Engineer: The target is a STAS domain-containing protein from Desulfobacterales.

Target sequence: MEISVLQEKDTVYFVVGGDIDERGADMLTNQFRELTVKAAVTNLILDFKSVAYIGSSGIGAIILFYKKLAQSGGSISIRNVSKEIYDLLSDLDINKIIRIYSA

Starting nanobody, numbered sequentially: QVKLQESGGGLVQPGGSLRLSCASSVPVVEALAVGWYRQAPGKQRELVAGILMFGSLKYADSVKGRFTISRDDAKNTVFLQMNSLTTEDTAVYYCNALRQVGRRAVRYWGQGTQVTVSS

Predicted complex (target, then binder):
């Protein structure tokens, strides 16, 4: 899995290339930690265009990002989500706290 | 192979109570979600209650305040306490678990247990 980081003003994009298994979740969490140490982040957008799979560790990481950003008034959203992942996240009510956009 | 077995259904008068149990052949604590769905004749299957992977509880509006979902992780069992039953609660009740299997989230269903509320 690869993570490309793009920034436009107060919005940061994590463009995720690959599966978000246990290792992928650790990589996302490490990238998020580095980001928050260096600067205040207002909006984080995860791009799942190249993501076919997300496991429980990845879902846990996304919820952690939500909680951490909400403490400082920031937000997280997810873009380009496949139908399978959209349905999974909706079944777990993640769409009630994080805005999720289909491809 | 995951197996879910419901019990506790039956015939009950309006205003009565029933407790459904669902025994799981695998650890309930490892599921992404566990819960109960129901299907009345001629209707689509609907969510009744669920326990999601981070402990949050979910109830259909029609059962809030009357039904309580719980689980016993040591016994791998999920329960549905149903109070103040009405004829509108008549349905087949299905235990459900959403589990990670390899690279997929897979839903498992029990065979169902009939609940009939009538005078």
């Amino acid at each position: 899995m690869e993570i490309s980081v793009l920034q436009e003003k107060d919005t940061v994009y994590f463009v995720v290339g690959g599966d978000i298994d246990e290792r992928g979740a650790d990589m996302l969490t490490n990238q998020f930690r580095e980001l928050t140490v260096k600067a205040a982040v207002t909006n984080l957008i995860l791009d799942f265009k190249s993501v076919a799979y997300i496991g429980s560790s990845g879902i846990g990481a996304i919820i952690l990002f939500y909680k951490k950003l909400a403490q400082s008034g920031g937000s997280i959203s997810i873009r380009n989500v496949s139908k399978e992942i959209y349905d999974l996240l909706s079944d777990l009510d993640i769409n009630k706290i994080i805005r999720i956009y289909s491809a | 192979q995951v197996k879910l077995q419901e019990s506790g259904g039956g015939l009950v008068q309006p205003g009565g109570s029933l407790r459904l149990s669902c025994a799981s052949s695998v650890p309930v604590v490892e599921a992404l979600a566990v819960g109960w769905y129901r299907q009345a004749p001629g209707k689509q299957r609907e969510l009744v209650a669920g326990i999601l992977m981070f402990g949050s509880l979910k109830y259909a509006d029609s059962v809030k305040g009357r039904f309580t979902i719980s689980r016993d992780d040591a016994k791998n069992t999920v329960f549905l306490q149903m109070n103040s039953l009405t004829t509108e609660d008549t349905a087949v009740y299905y235990c459900n678990a959403l589990r990670q299997v390899g690279r997929r989230a897979v839903r498992y269903w029990g065979q169902g247990t009939q609940v009939t509320v009538s005078s």

Analyst: All structures and binding outcomes here are computed, not measured.

Engineer: What does L52->N do? In the nanobody's CDR2, L52 rests against the target's L92 and D93.

Analyst: Predicted binding is much weaker than for the starting design, which remains the reference. No reliable bound structure emerges. Asparagine is similar in size but polar, so it probably covers the target's greasy L92 poorly.

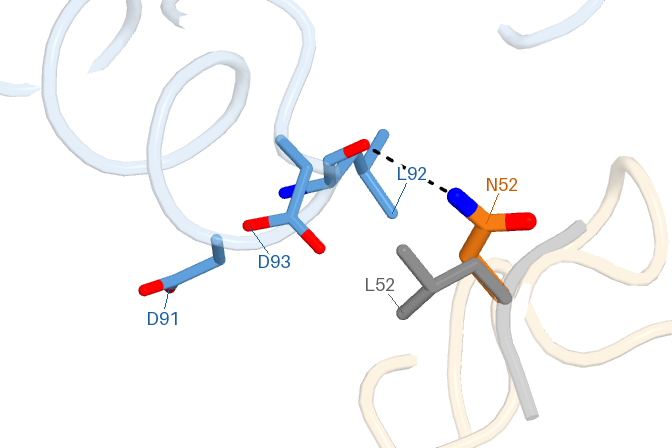
L52->N near target D91, L92 and D93, with the old side chain gray, the new one orange and target residues blue. Here and below, any dashes link polar atoms that lie close in one sampled model; the discussion ignores those that don't recur across predictions.

Engineer: In CDR3, R103 forms a salt bridge with target D19 and lies against target Y53. What about R103->V?

Analyst: Computed binding drops sharply, and the placement is uncertain. Valine likely lacks both the charge to pair with D19 and the length to lie along the tyrosine.

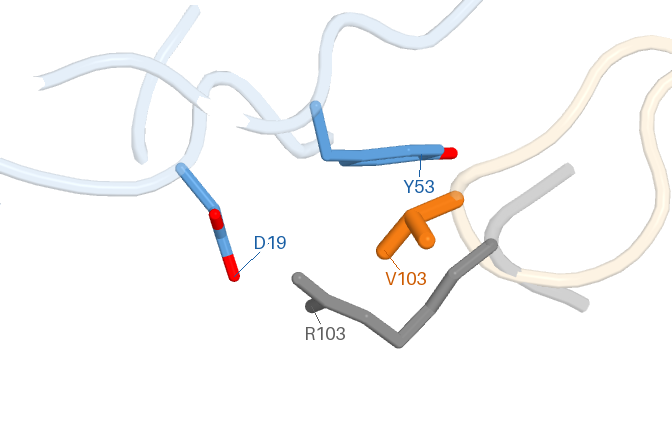
R103->V overlaid on the reference pose, with target D19 and Y53.

Engineer: Next come F54->T and L98->V together. CDR2's F54 sits on the target's helical G60 and I63, while CDR3's L98 only grazes target L88, D91 and L92.

Analyst: This is a far poorer predicted binder, without a dependable pose. Threonine may leave the surface over G60 uncovered, but the two edits can't be separated.

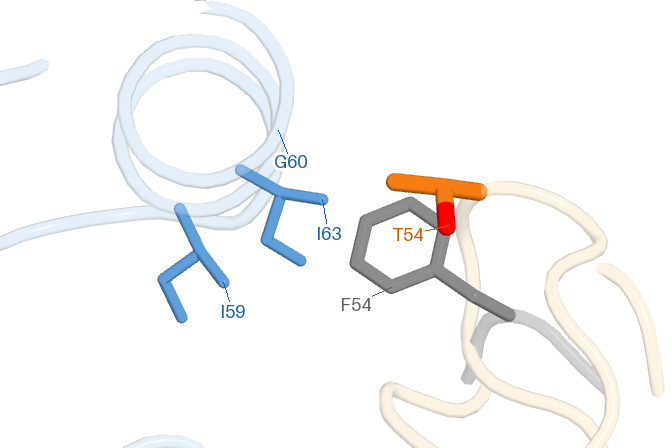
F54->T beside target I59, G60 and I63.

Engineer: Suppose R103->G removes the side chain that meets target D19 and Y53.

Analyst: That is predicted to weaken binding greatly, and the complex is left unsettled. Glycine can replace neither contact, and it may also loosen the loop.

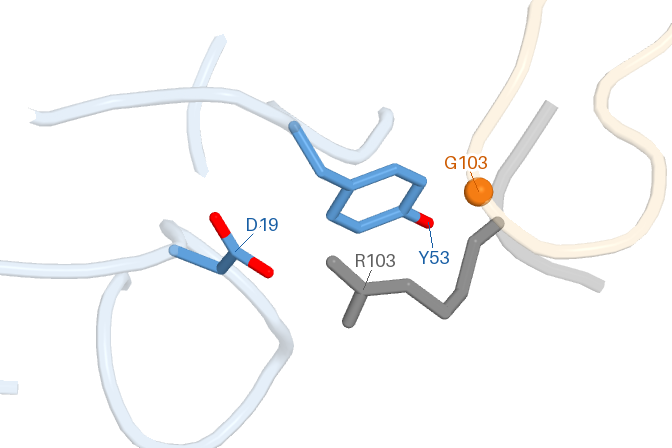
R103->G near target D19 and Y53.

Engineer: How does F54->I fare alone, replacing the ring on target G60 and I63?

Analyst: Computed binding goes down, with no trustworthy pose. Being hydrophobic seems insufficient here. Glycine leaves a shallow space on a helix, which a flat ring may fill better than a branched chain.

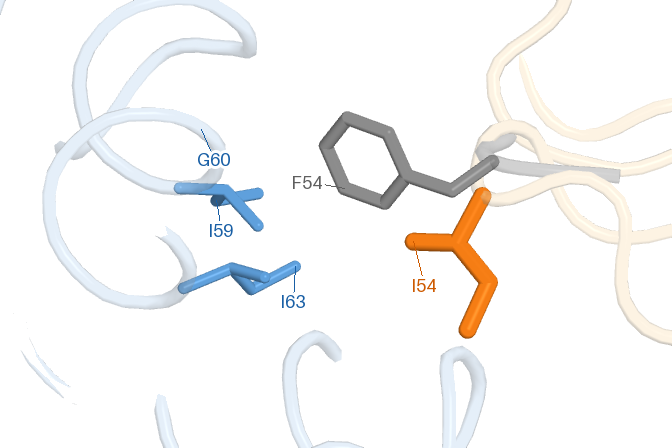
F54->I overlaid on the reference pose, with target I59, G60 and I63.

Engineer: Take Q100->Y with A105->F, both in CDR3. Q100 hydrogen-bonds to target Y53 and the backbone of S56, and A105 touches target L88.

Analyst: Predicted binding is far weaker, and the nanobody has no clear placement. Two added rings may crowd the interface, though either edit could be responsible.

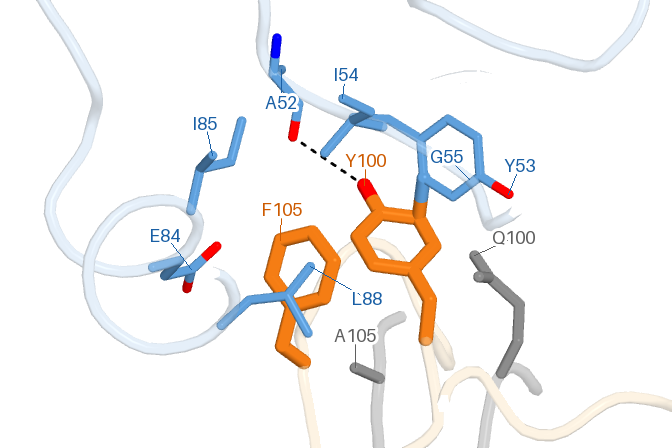
Q100->Y and A105->F with target A52, Y53, I54, G55, E84, I85 and L88.

Engineer: And L52->E, putting an acid where leucine meets target L92 and D93?

Analyst: It makes a much poorer predicted binder, with no credible pose. As with asparagine, hydrophobic cover is probably lost, and D93 may also repel the new charge.

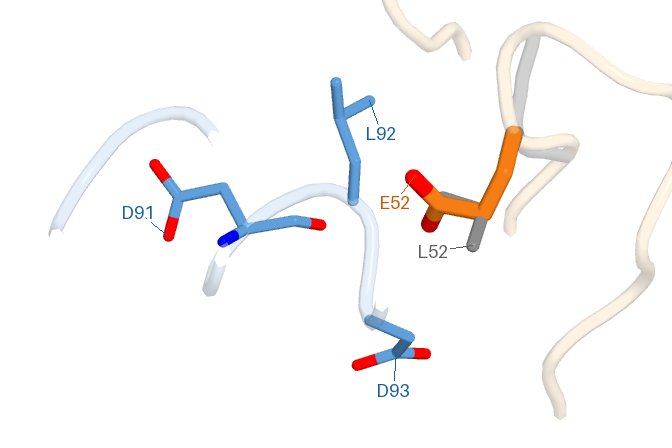
L52->E beside target D91, L92 and D93.

Engineer: CDR1's L32 only brushes target S56, L88 and L92. What happens with L32->I?

Analyst: Computed binding falls steeply, and no bound arrangement is convincing. Such light contacts don't explain that. Perhaps branching nearer the backbone disturbs how the loops sit.

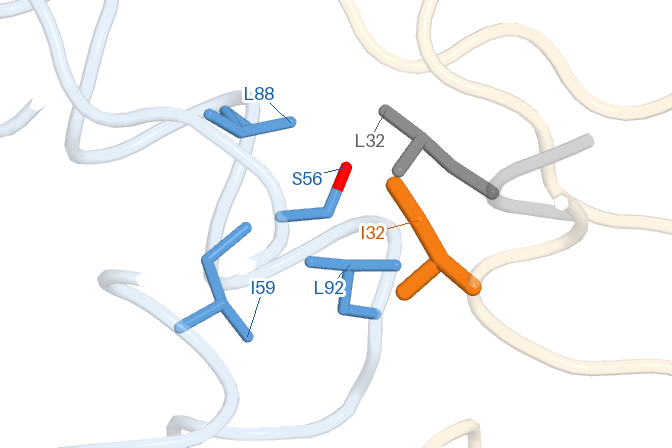
L32->I near target S56, I59, L88 and L92.

Engineer: What about Q100->D, where glutamine hydrogen-bonds to target Y53 and the S56 backbone?

Analyst: Predicted binding is stronger, and this variant becomes the reference. D100 loses the bond to S56 but keeps the one to Y53 and nestles against that residue. The nanobody's R103 also gains a salt bridge with target D21. The short acid may help position that arginine.

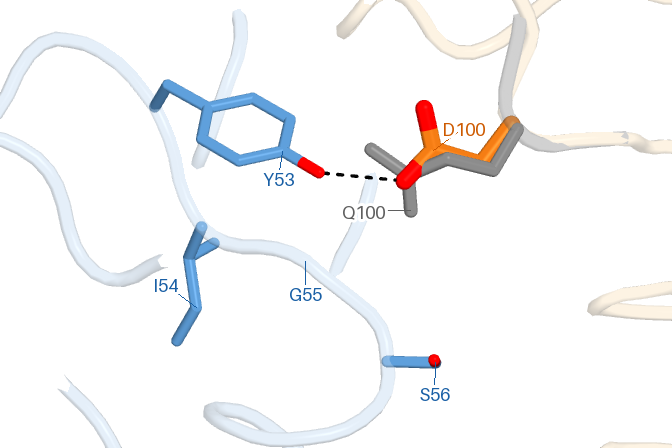
Q100->D with target Y53, I54, G55 and S56.

Engineer: In CDR2, M53 lies against target S56, I59 and L92. How does M53->L compare?

Analyst: It is a better predicted binder and carries forward along with D100. L53 touches the same residues, so the contacts alone don't explain the gain. Leucine is less flexible and may fit this largely hydrophobic patch at a lower cost in motion.

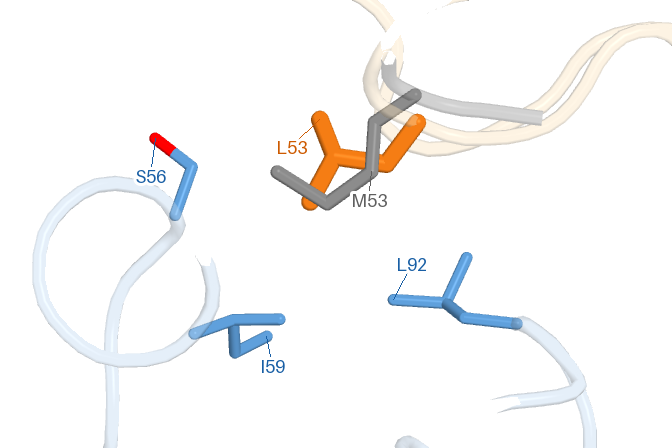
M53->L against target S56, I59 and L92.

Engineer: Now D100->I, replacing the aspartate that touches and hydrogen-bonds to target Y53.

Analyst: Computed binding goes down a long way, leaving no reliable pose. Isoleucine's side chain cannot hydrogen-bond as glutamine and aspartate do, which suggests this spot needs a compact polar partner.

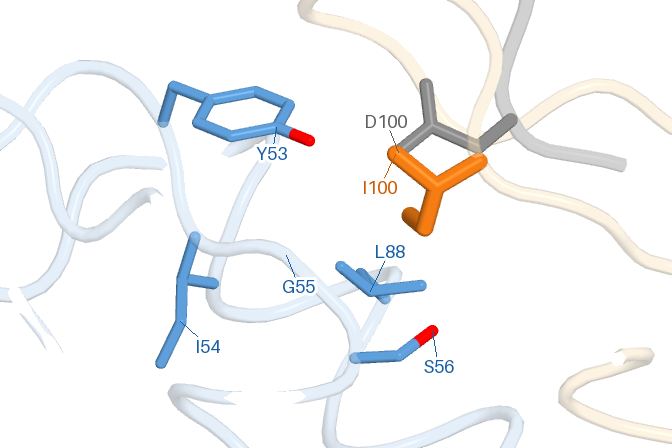
D100->I near target Y53, I54, G55, S56 and L88.

Engineer: Neither V29 in CDR1 nor R104 in CDR3 touches the target consistently. What do V29->S and R104->K do together?

Analyst: The pair is predicted to strengthen binding, and both join the reference. S29 still has no lasting contact, while K104 forms a salt bridge with the target's helical E84. That bridge is a plausible cause, but neither edit is tested alone.

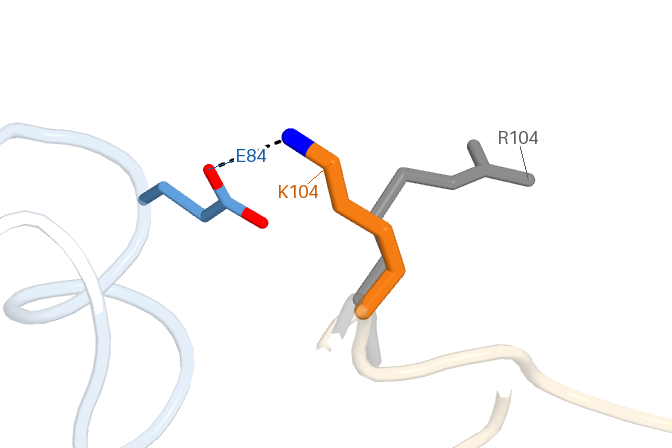
R104->K beside target E84.

Engineer: R103 now pairs with target D19 and D21 and lies along Y53. What about R103->W?

Analyst: Predicted binding is much weaker, and the pose is doubtful. Tryptophan could in principle stack on tyrosine, but bulk apparently doesn't replace positive charge beside these acids.

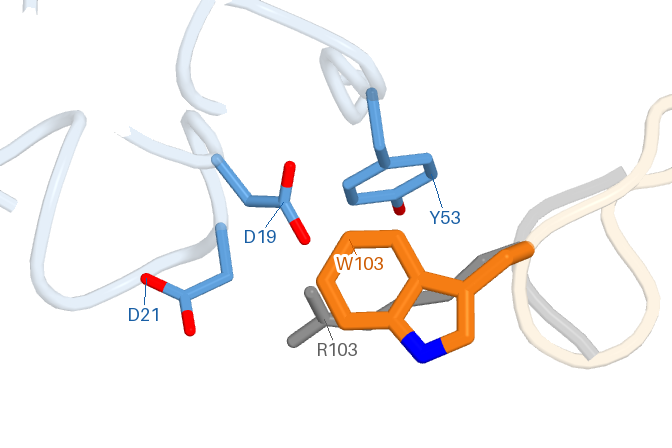
R103->W overlaid on the reference pose, with target D19, D21 and Y53.

Engineer: Consider L32->I with K58->L. L32 skims target S56, L88 and L92. CDR2's K58 lies against target D93 in a salt bridge, close to the target's similarly charged K96.

Analyst: The combination is a far poorer predicted binder, with no settled placement. Losing the bridge could hurt, but L32->I alone causes a large drop on the starting design, so the effect of K58->L stays unknown.

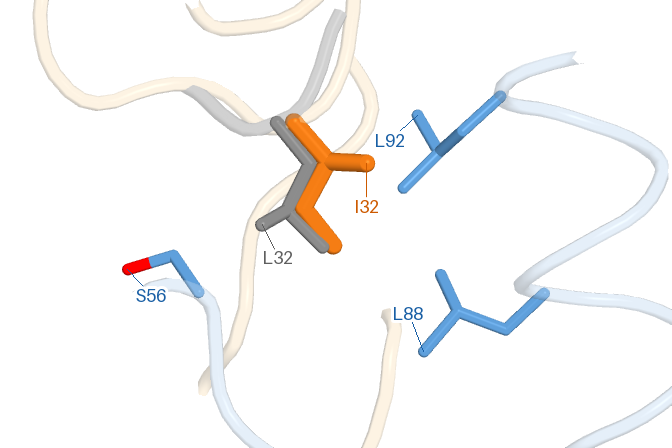
L32->I overlaid on the reference pose, with target S56, L88 and L92.

Engineer: What does K104->H do to the position that forms a salt bridge with target E84?

Analyst: Predicted binding is essentially unchanged, and the reference keeps lysine. H104 hydrogen-bonds to E84, so a polar link may serve about as well as a full charge pair.

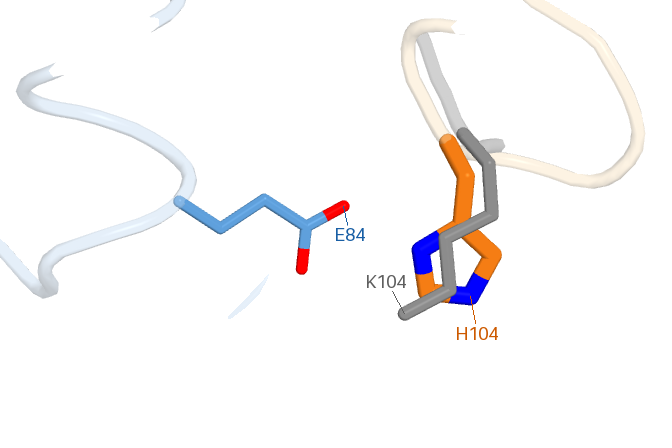
K104->H beside target E84.

Engineer: And R103->G on this reference, where arginine reaches target D21 as well as D19 and Y53?

Analyst: Computed binding again falls sharply, with no dependable pose. The edits gained since the start apparently cannot make up for losing the arginine's charge and reach.

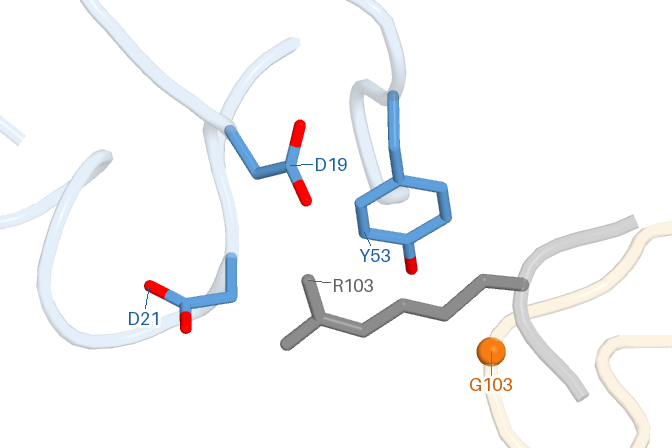
R103->G overlaid on the reference pose, with target D19, D21 and Y53.

Engineer: How about L52->Y, setting a ring where leucine touches target L92 and D93?

Analyst: It is predicted to weaken binding severely, and the placement is unclear. Tyrosine offers hydrophobic surface, but it may be too large or the wrong shape for this spot.

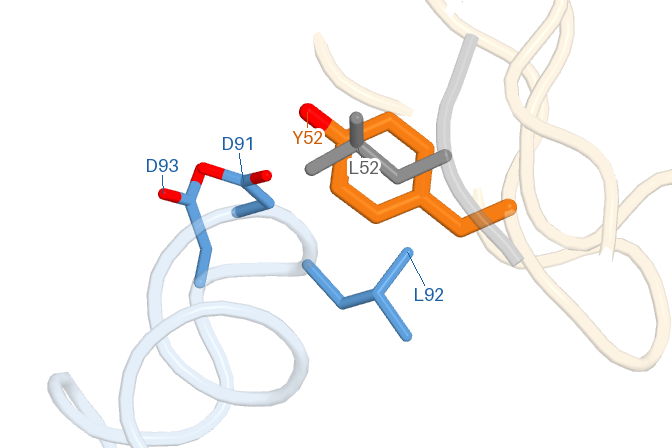
L52->Y near target D91, L92 and D93.

Engineer: And L52->K, bringing a positive charge to that same contact with target L92 and D93?

Analyst: Predicted binding is far weaker, with no convincing complex. Lysine might seem to suit D93, yet acidic, basic, neutral polar and aromatic replacements all fare badly. Leucine's compact, nonpolar fit is probably what matters.

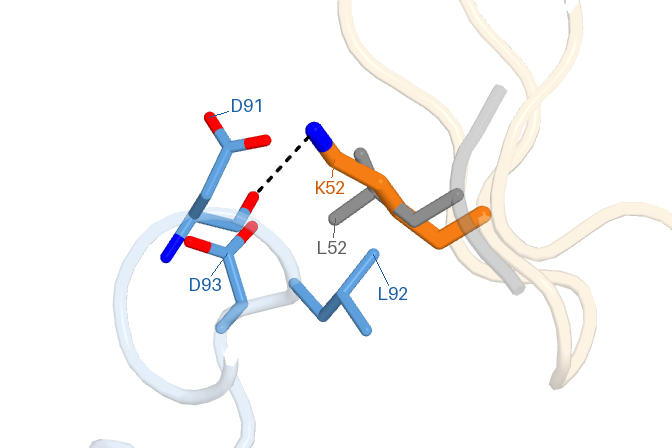
L52->K near target D91, L92 and D93.

Engineer: Which design comes out best overall?

Analyst: The one carrying V29->S, M53->L, Q100->D and R104->K. It is a far better predicted binder than the start, though its modelled interface is only moderately certain.

Its sequence: QVKLQESGGGLVQPGGSLRLSCASSVPVSEALAVGWYRQAPGKQRELVAGILLFGSLKYADSVKGRFTISRDDAKNTVFLQMNSLTTEDTAVYYCNALRDVGRKAVRYWGQGTQVTVSS

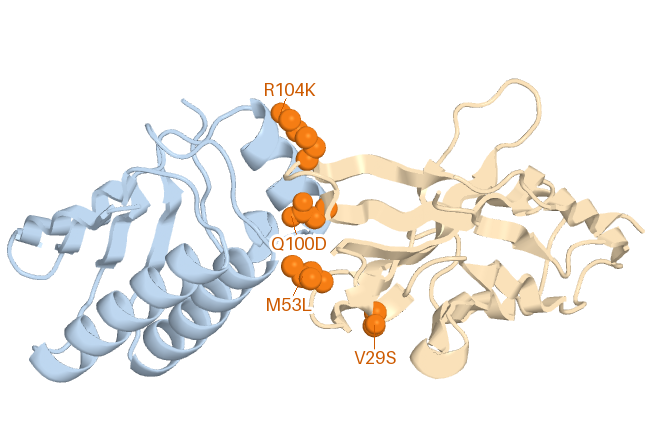
The whole final complex, with the target pale blue, the nanobody pale orange and side chains that differ from the start as orange spheres.

Engineer: So what does this target want from a binder?

Analyst: The predictions favor well-fitted hydrophobic side chains in CDR2: L52 against target L92, L53 against target S56, I59 and L92, and the F54 ring over target I59, G60 and I63.

In CDR3 they favor polar partners: D100 bonding to target Y53, R103 spanning target D19 and D21, and lysine or histidine at 104 facing target E84. The nanobody's K58 and R107 pair with target D93 and D91, although neither is tested alone.

They argue against polar or bulky replacements at nanobody position 52, losing the ring at 54, isoleucine at 100, and giving up arginine at 103. They also favor keeping L32, however lightly it touches the target.